# Designing a minibinder for a DUF4259 protein

The target is a DUF4259 domain-containing protein from Chryseolinea.

Target sequence: MGTWAHGNFENDIALDWVGDFEEKPHKAFLEKSIQAVLTPNYIDAHDASMALAALEVVAWANGKPAKDFPNLNIALKPDDLRSKFDRDFYATCNKAVDTVMRPTNNEIMELWEETGELGEWRKVQEDLRKRIQE

Starting binder sequence: NAERIHREIVLTRLDIKDYPRDIPEDAAEIAELQRQIQQAPNDGELQRQYAWYRRKFQMHKARLAAAQARLAELLRQQRAVQAQ

Modelled complex:
């Protein structure tokens, strides 16, 4: 219902986030969502889900969308958005992938560990990491 | 089956925690857009954003109610399986 599988768009939080992004399809919105996991001592799954959706848009802008990447109803092409990404932004993105997978103070990891599916979920994020490189 | 029910309980409890956060955030966006529309009533972009957040607000309220009902059903199913 709200979350049904391990893909970064296989949950309602990420799909609602796509709707928000479609209304404000700017690098600043991506960065706001990504930064939200970098500052707190405890990462809730809501913020993690939004950050992962934003990171998947970074991968899409790099020409490497997830297999199940949703159709974006925006006028921008991947290259238009990608042209806004500098070295510091990619560094921030890589830090965020590491942070979302950290072993402690991390609700989304606790969630998938409790269901016994942490390994499947982690594989998705390792694939994402490969696709968000500068 | 018992493992699937447990999984669904875990995921549904997360929804019940998260949607109460979303609802006031949607309401705050709606209120801000209403202020902006007063200053630019014919701005089509503002009108589209307003419609989206209004729809999202109602959708989140409905999802919360549905998640609460789903959790009650899942807990009934779990008790039935445990009694076997």
């Amino acid at each position: 219902m709200g979350t049904w599988a391990h893909g970064n768009f296989e949950n309602d939080i990420a799909l609602d986030w796509v709707g928000d992004f479609e209304e404000k399809p700017h690098k600043a919105f991506l960065e706001k969502s990504i930064q939200a996991v970098l500052t707190p001592n405890y990462i809730d799954a809501h913020d993690a889900s939004m950050a992962l959706a934003a990171l998947e848009v970074v991968a899409w802008a790099n020409g490497k969308p997830a297999k199940d990447f949703p159709n974006l109803n925006i006028a921008l092409k991947p290259d238009d958005l990608r042209s806004k990404f500098d070295r510091d932004f990619y560094a921030t993105c890589n830090k965020a992938v590491d942070t979302v997978m950290r072993p402690t103070n991390n609700e989304i990891m606790e969630l998938w560990e409790e269901t016994g599916e942490l390994g499947e979920w982690r594989k998705v994020q390792e694939d994402l990491r490969k696709r968000i490189q500068e | 089956n018992a493992e699937r029910i447990h999984r669904e309980i875990v995921l549904t409890r997360l929804d019940i925690k998260d949607y109460p956060r979303d609802i006031p955030e949607d309401a705050a966006e709606i209120a801000e857009l209403q202020r902006q529309i007063q200053q630019a009533p014919n701005d089509g972009e503002l009108q589209r954003q307003y419609a989206w957040y209004r729809r999202k607000f109602q959708m989140h309220k409905a999802r919360l109610a549905a998640a609460q009902a789903r959790l009650a059903e899942l807990l009934r199913q779990q008790r039935a399986v445990q009694a076997q």

Every structure and outcome here is a computational prediction, and none is a laboratory measurement.

## The start of helix 1 and the face of helix 2

What does V10G, in the binder's first helix, do to the starting design?

Result: Predicted affinity falls sharply. The binder's Val10 rests against the target's Glu114 and Thr115, and with glycine there the complex cannot be modelled reliably. Glycine has no side chain and makes helices more flexible, and either property could contribute.

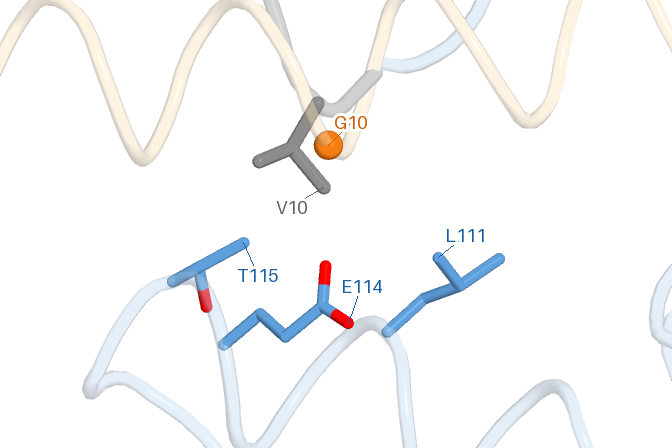
V10G beside the target's Leu111, Glu114 and Thr115, with the old side chain gray, the new one orange and target residues blue. Only one of the repeated predictions is pictured each time, with dashes for its possible hydrogen bonds; the discussion ignores those that don't recur across predictions.

How does H6R, one turn earlier, compare?

Result: Predicted affinity is essentially unchanged. His6 only grazes the target's Glu114, while arginine forms a hydrogen bond to that residue's backbone. The added bond brings no clear gain, so the starting sequence remains the working design.

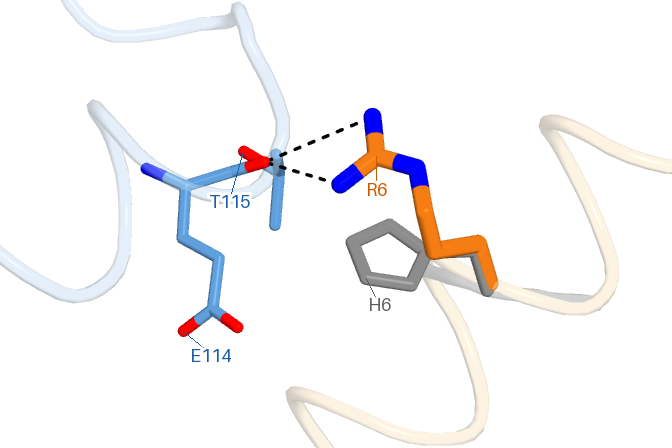
H6R near the target's Glu114 and Thr115.

What happens with M59F in helix 2?

Result: This design is expected to be a much weaker binder. Met59 makes only glancing contact with the target's Asp16, yet phenylalanine leaves the binder without a dependable placement. A rigid ring may fit poorly where flexible methionine can adapt, though so light a contact explains little.

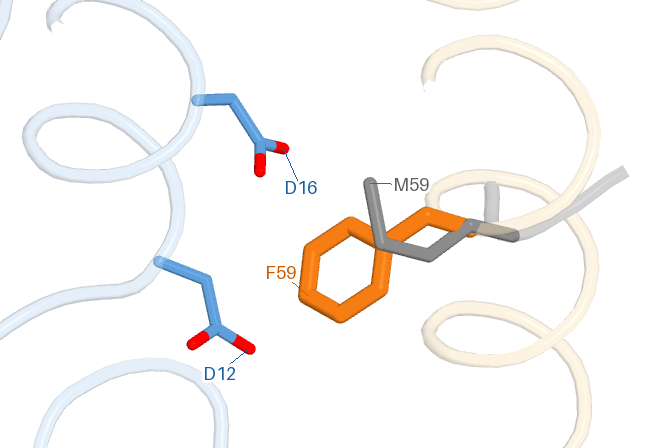
M59F laid onto the earlier design's pose, near the target's Asp12 and Asp16.

Do R7K in helix 1 and Y53A in helix 2 make a difference together?

Result: The calculation rates the pair about level with the working design, and neither is kept. Like Arg7, lysine lies against the target's Thr115 and Glu117 and forms a salt bridge, a pairing of opposite charges, with Glu117. It gives up the hydrogen bond to the target's Trp4 backbone. Ala53 loses tyrosine's faint contact with the target's Asp20, and the binder's Leu11 slips off the target's Trp112. These losses appear tolerable while the salt bridge holds.

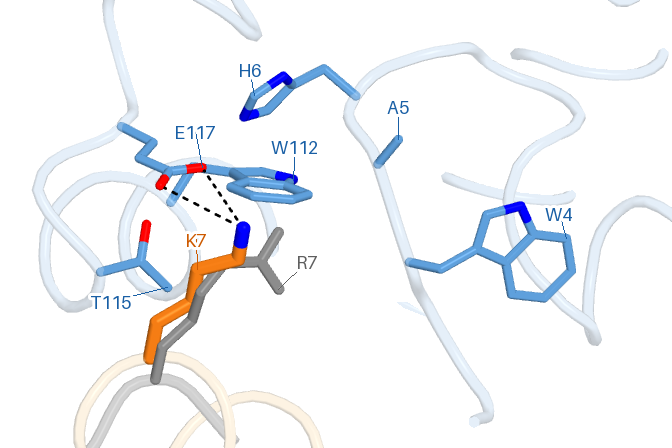
R7K among the target's Trp4, Trp112, Thr115 and Glu117.

## Helix 1 and the region around the target's His46

What follows from P20K, farther along helix 1?

Result: Predicted affinity rises, and this becomes the working design. Neither proline nor lysine makes steady contact with the target. Nearby, the binder's Asp15 settles against the target's Gly2 and gains a hydrogen bond to the Thr3 backbone, although the binder's Asp22 now approaches the similarly charged Asp16 of the target. Removing proline may let the helix seat better, and added positive charge may suit this acidic surface.

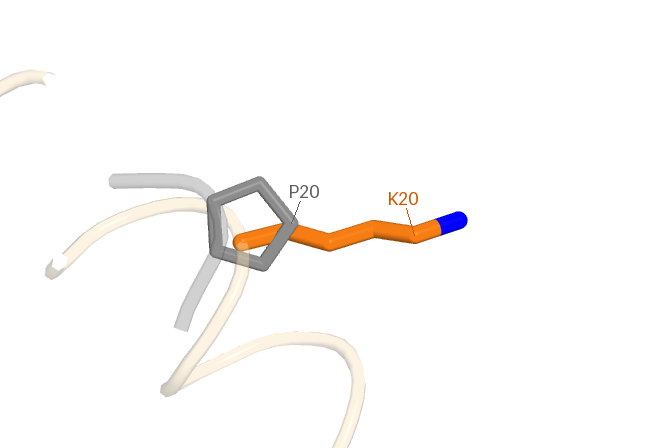
P20K, with no target residue close enough to be drawn.

How do R7L and K17F fare together?

Result: The calculation strongly disfavors them and finds no convincing bound arrangement. In the working design, Arg7 pairs with the target's Glu117, and Lys17 with its Asp44 and Glu107. Hydrophobic side chains cannot replace those salt bridges, which plausibly explains the drop, but the two changes cannot be judged separately.

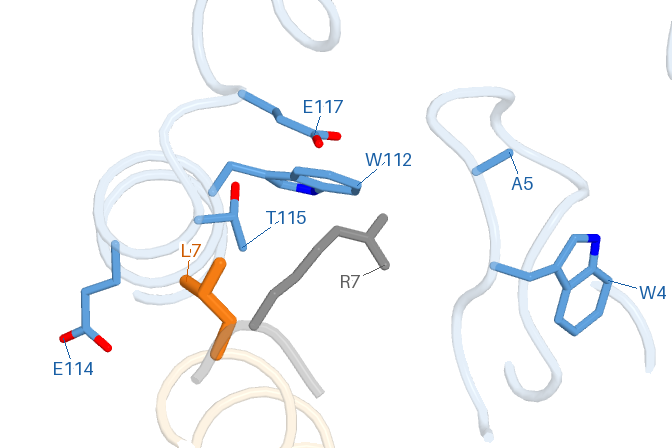
R7L near the target's Trp4, Thr115 and Glu117.

What about Y19F and R21Q in helix 1, combined with K56P in helix 2?

Result: The design is predicted to bind far worse, and its position on the target becomes uncertain. Phenylalanine lacks the hydroxyl that lets Tyr19 bond to the target's Asp12. Glutamine lacks the charge with which Arg21 engages the target's Asp44 and Asp47. Proline removes Lys56's salt bridge to the target's Asp20 and may also distort helix 2. This design alone cannot tell these effects apart.

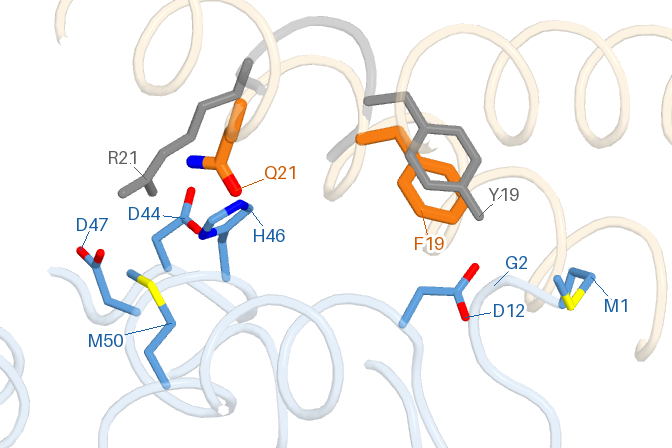
R21Q and Y19F laid onto the earlier design's pose, near the target's Gly2, Asp12, Asp44, His46 and Asp47.

What is the effect of D18N with D22S, both in helix 1?

Result: The pair is favored by the calculation and joins the working design. Asn18 still nestles against the target's Ile13 and His46, and Ser22 keeps the hydrogen bond to His46. However, the binder no longer holds negative charges beside the target's Asp44 and Asp16, and its Tyr53 gains contact with the target's Asp20. The likely lesson is that neutral polar groups can do the same job with less repulsion.

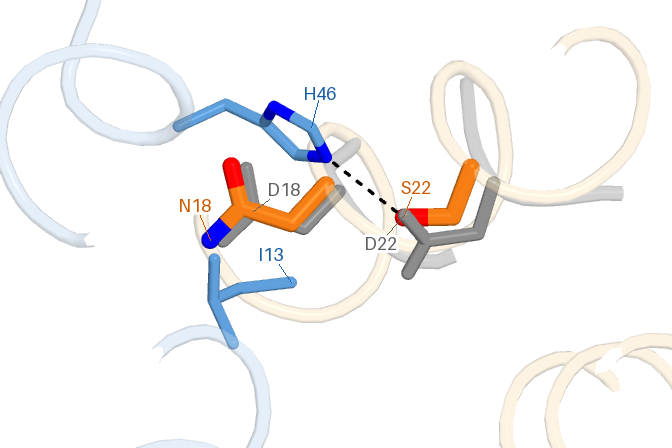
D18N and D22S beside the target's Ile13 and His46.

What does R21Q do by itself?

Result: Predicted affinity holds about steady, and Arg21 stays. Glutamine trades salt bridges with the target's Asp44 and Asp47 for hydrogen bonds to its Asp44 and His46, while remaining against His46. Charge therefore seems optional here. That points toward Y19F or K56P in the earlier triple change, although the working design has since changed.

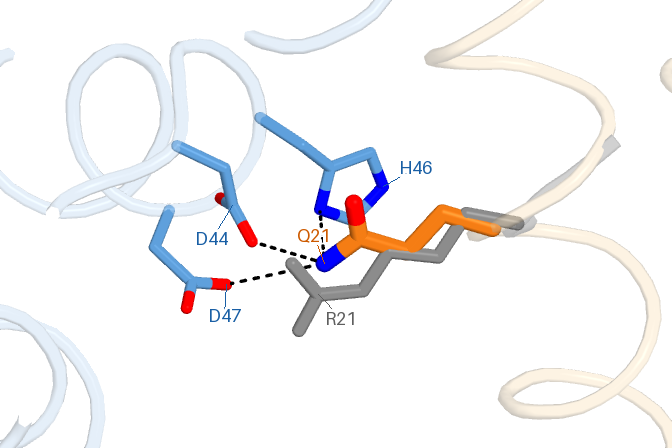
R21Q beside the target's Asp44, His46 and Asp47.

## Both helices and the target's Asp12 to Glu23 stretch

How does the binder respond to V10A and P24G in helix 1, plus W52R in helix 2?

Result: It is expected to be a stronger binder, and all three changes are carried forward. Trp52 lay across the target's Asp16, Gly19 and Glu23 and formed a hydrogen bond to Asp20. Arginine forms salt bridges with Asp20 and Glu23 and bonds to the Gly19 backbone, a good chemical match for this acidic patch. The binder's Gln49 also gains a hydrogen bond to Glu23, while its Tyr53 and Lys56 lose some contact.

Position 24 has no steady target contact before or after, and Ala10 only brushes the target's Leu111, Glu114 and Thr115. Arg52 is a plausible source of the gain, but it is not isolated. Valine's bulk is evidently dispensable here, which suggests that V10G suffered from glycine's flexibility or its complete lack of a side chain.

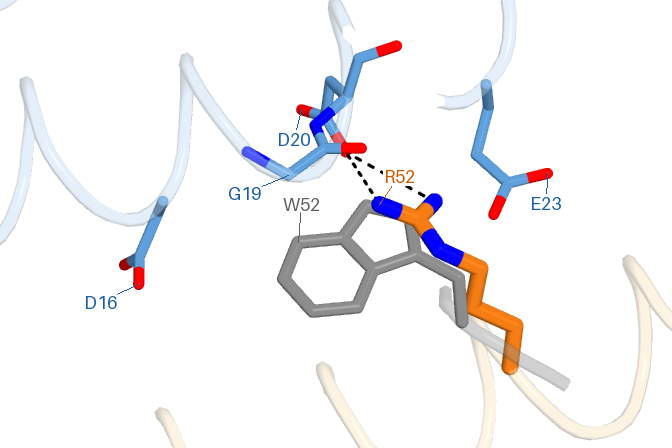
W52R beside the target's Asp16, Gly19, Asp20 and Glu23.

Where do Y19P in helix 1 and R48A and Y53L in helix 2 lead?

Result: Predicted affinity falls a long way. Position 19 loses its hydrogen bond to the target's Asp12, position 48 its salt bridge to Glu23, and position 53 its slight touch on Asp20. The binder's His6, Leu14 and Asp15 lose contacts too, as might happen if proline disturbs helix 1, though the cause is not isolated.

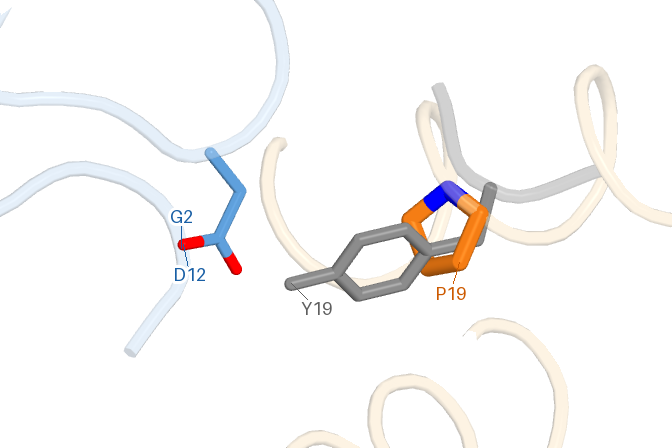
Y19P near the target's Gly2 and Asp12.

And what of R48K alone?

Result: The calculation shows no clear preference, so Arg48 remains. Lysine does not keep the salt bridge to the target's Glu23. The binder's Arg52 loses its own bridge to Glu23 while settling against the target's Asp20. Pairing with Glu23 thus seems dispensable, making that loss a less likely explanation for the previous result.

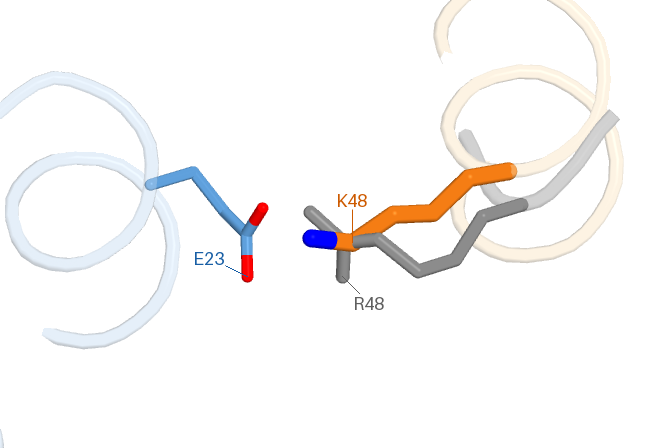
R48K near the target's Glu23.

## The central face of helix 1

Does D15Q alter the picture?

Result: The design is predicted to bind about as well, and Asp15 is retained. Aspartate forms hydrogen bonds to the backbone of the target's Gly2 and Thr3, whereas glutamine simply rests against Gly2. Those bonds appear to add little, or shedding a negative charge may offset their loss.

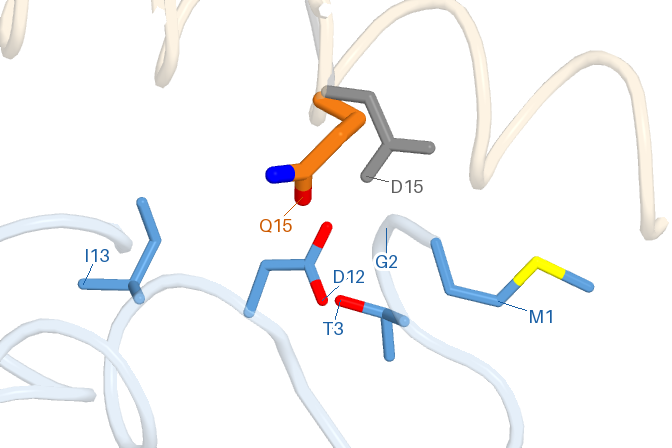
D15Q near the target's Met1, Gly2, Thr3, Asp12 and Ile13.

How do the neighboring changes K17Y and N18S turn out?

Result: They are heavily disfavored by the calculation. Tyrosine gives up Lys17's salt bridge and hardly meets the target's Glu107, and the binder's Leu14 loses contact with Glu107 too. Ser18 still touches the target's Ile13 and His46. The contacts point toward position 17, although the smaller serine may share the cost.

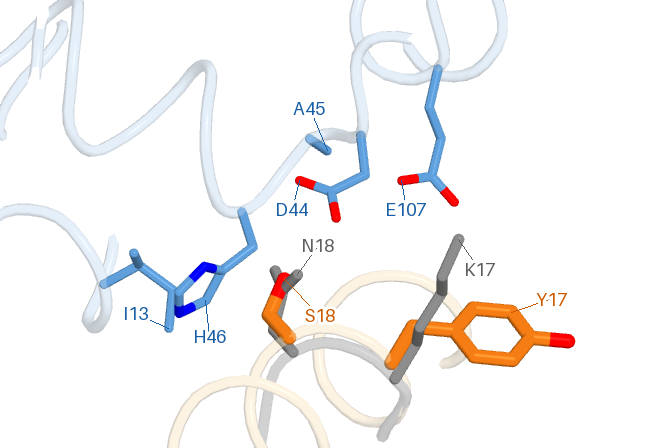
N18S and K17Y near the target's Ile13, Asp44, His46 and Glu107.

What comes of pairing R7N with N18L?

Result: A much weaker binder is expected. Asn7 loses the salt bridge to the target's Glu117 and only skims Thr115. Leu18 adds the target's Ala45 to its contacts with Ile13 and His46, but the binder's Leu14 loses Ala45, its Leu11 shifts from Leu111 toward Thr115, and its His6 leaves Glu114. A lost charge, a bulkier hydrophobic group at 18, or both may have unseated the helix.

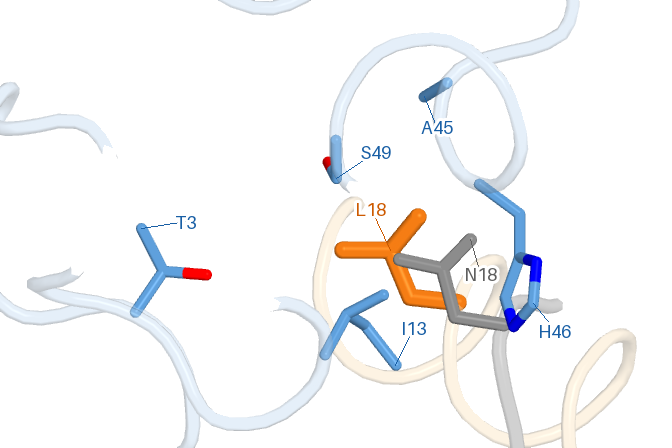
N18L among the target's Thr3, Ile13, Ala45, His46 and Ser49.

## Charged positions across the interface

What happens when K17V in helix 1 accompanies K56E and R63D in helix 2?

Result: Predicted affinity falls steeply, and no trustworthy complex emerges. In the working design, Lys17 pairs with the target's Glu107, Lys56 with Asp20, and Arg63 with Asp12 and Asp16. Valine removes a positive charge and the other changes reverse theirs, probably turning attraction into repulsion along helix 2.

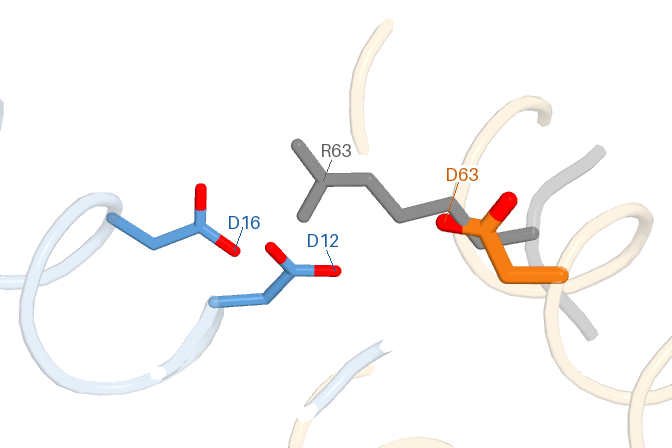
R63D near the target's Asp12 and Asp16.

How does the combination of R7T in helix 1 and K56A in helix 2 compare?

Result: It is predicted to bind much worse. Thr7 still meets the target's Thr115 but no longer reaches Glu117, and Ala56 loses the salt bridge to Asp20. The binder's Asp15 also loses its bond to the target's Thr3 backbone. With no proline or acid introduced, the missing salt bridges are the likeliest cause, though their shares are unknown.

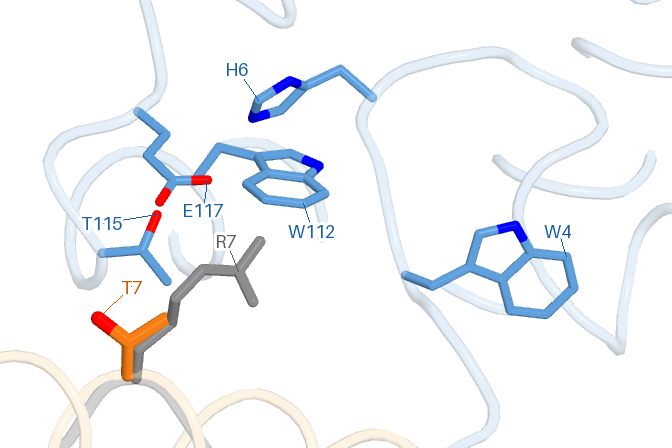
R7T near the target's Trp4, Trp112, Thr115 and Glu117.

What do E8L in helix 1 and R52K and R63K in helix 2 do together?

Result: Predicted affinity falls, and the working design stands. Leu8 reaches the target's Met1, where glutamate made no steady contact. Lys52 keeps the salt bridges to the target's Asp20 and Glu23 but loses the bond to the Gly19 backbone. Lys63 pairs with the target's Asp12 but no longer with Asp16. Arginine's broad charged tip may span neighboring partners better, although an effect of E8L cannot be excluded.

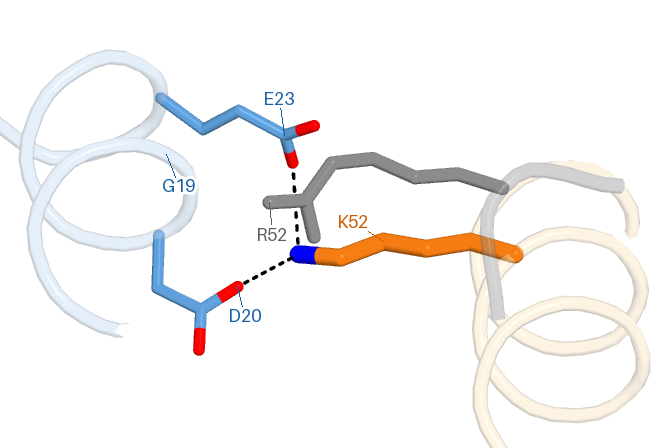
R52K beside the target's Gly19, Asp20 and Glu23.

## The whole interface

The best design carries V10A, D18N, P20K, D22S, P24G and W52R. It is predicted to bind far better than the starting design, and its interface is modelled with confidence.

Final binder sequence: NAERIHREIALTRLDIKNYKRSIGEDAAEIAELQRQIQQAPNDGELQRQYARYRRKFQMHKARLAAAQARLAELLRQQRAVQAQ

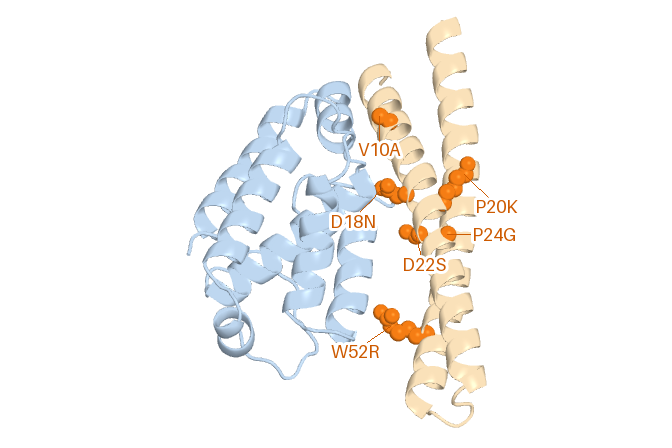
The final complex, with the target pale blue, the binder pale orange and side chains that differ from the start as orange spheres.

What does this target want from a binder? The predictions favor positive side chains facing its acidic residues: arginine or lysine at binder position 7 for Glu117, Lys17 for Glu107, Lys56 for Asp20, Arg52 for Asp20 and Glu23, and Arg63 for Asp12 and Asp16. This pattern comes from combined changes, so each position's weight is uncertain.

In the modelled complex, the binder's Leu11 and Leu14 provide hydrophobic contact around the target's Ala45, Leu111 and Trp112, and its Tyr19 and His60 form hydrogen bonds to the target's Asp12 and Asp16. The leucines and His60 were never varied. Near the target's His46, the predictions favor the neutral polar pair Asn18 and Ser22, and they also prefer lysine to proline at 20. Binder positions 6, 15, 21 and 48 each tolerate the polar alternative tried alone.

The predictions argue against glycine at 10, phenylalanine at 59, proline within the contacting helices, acidic residues facing the target's acids, and loss of positive charge at 7, 17 or 56.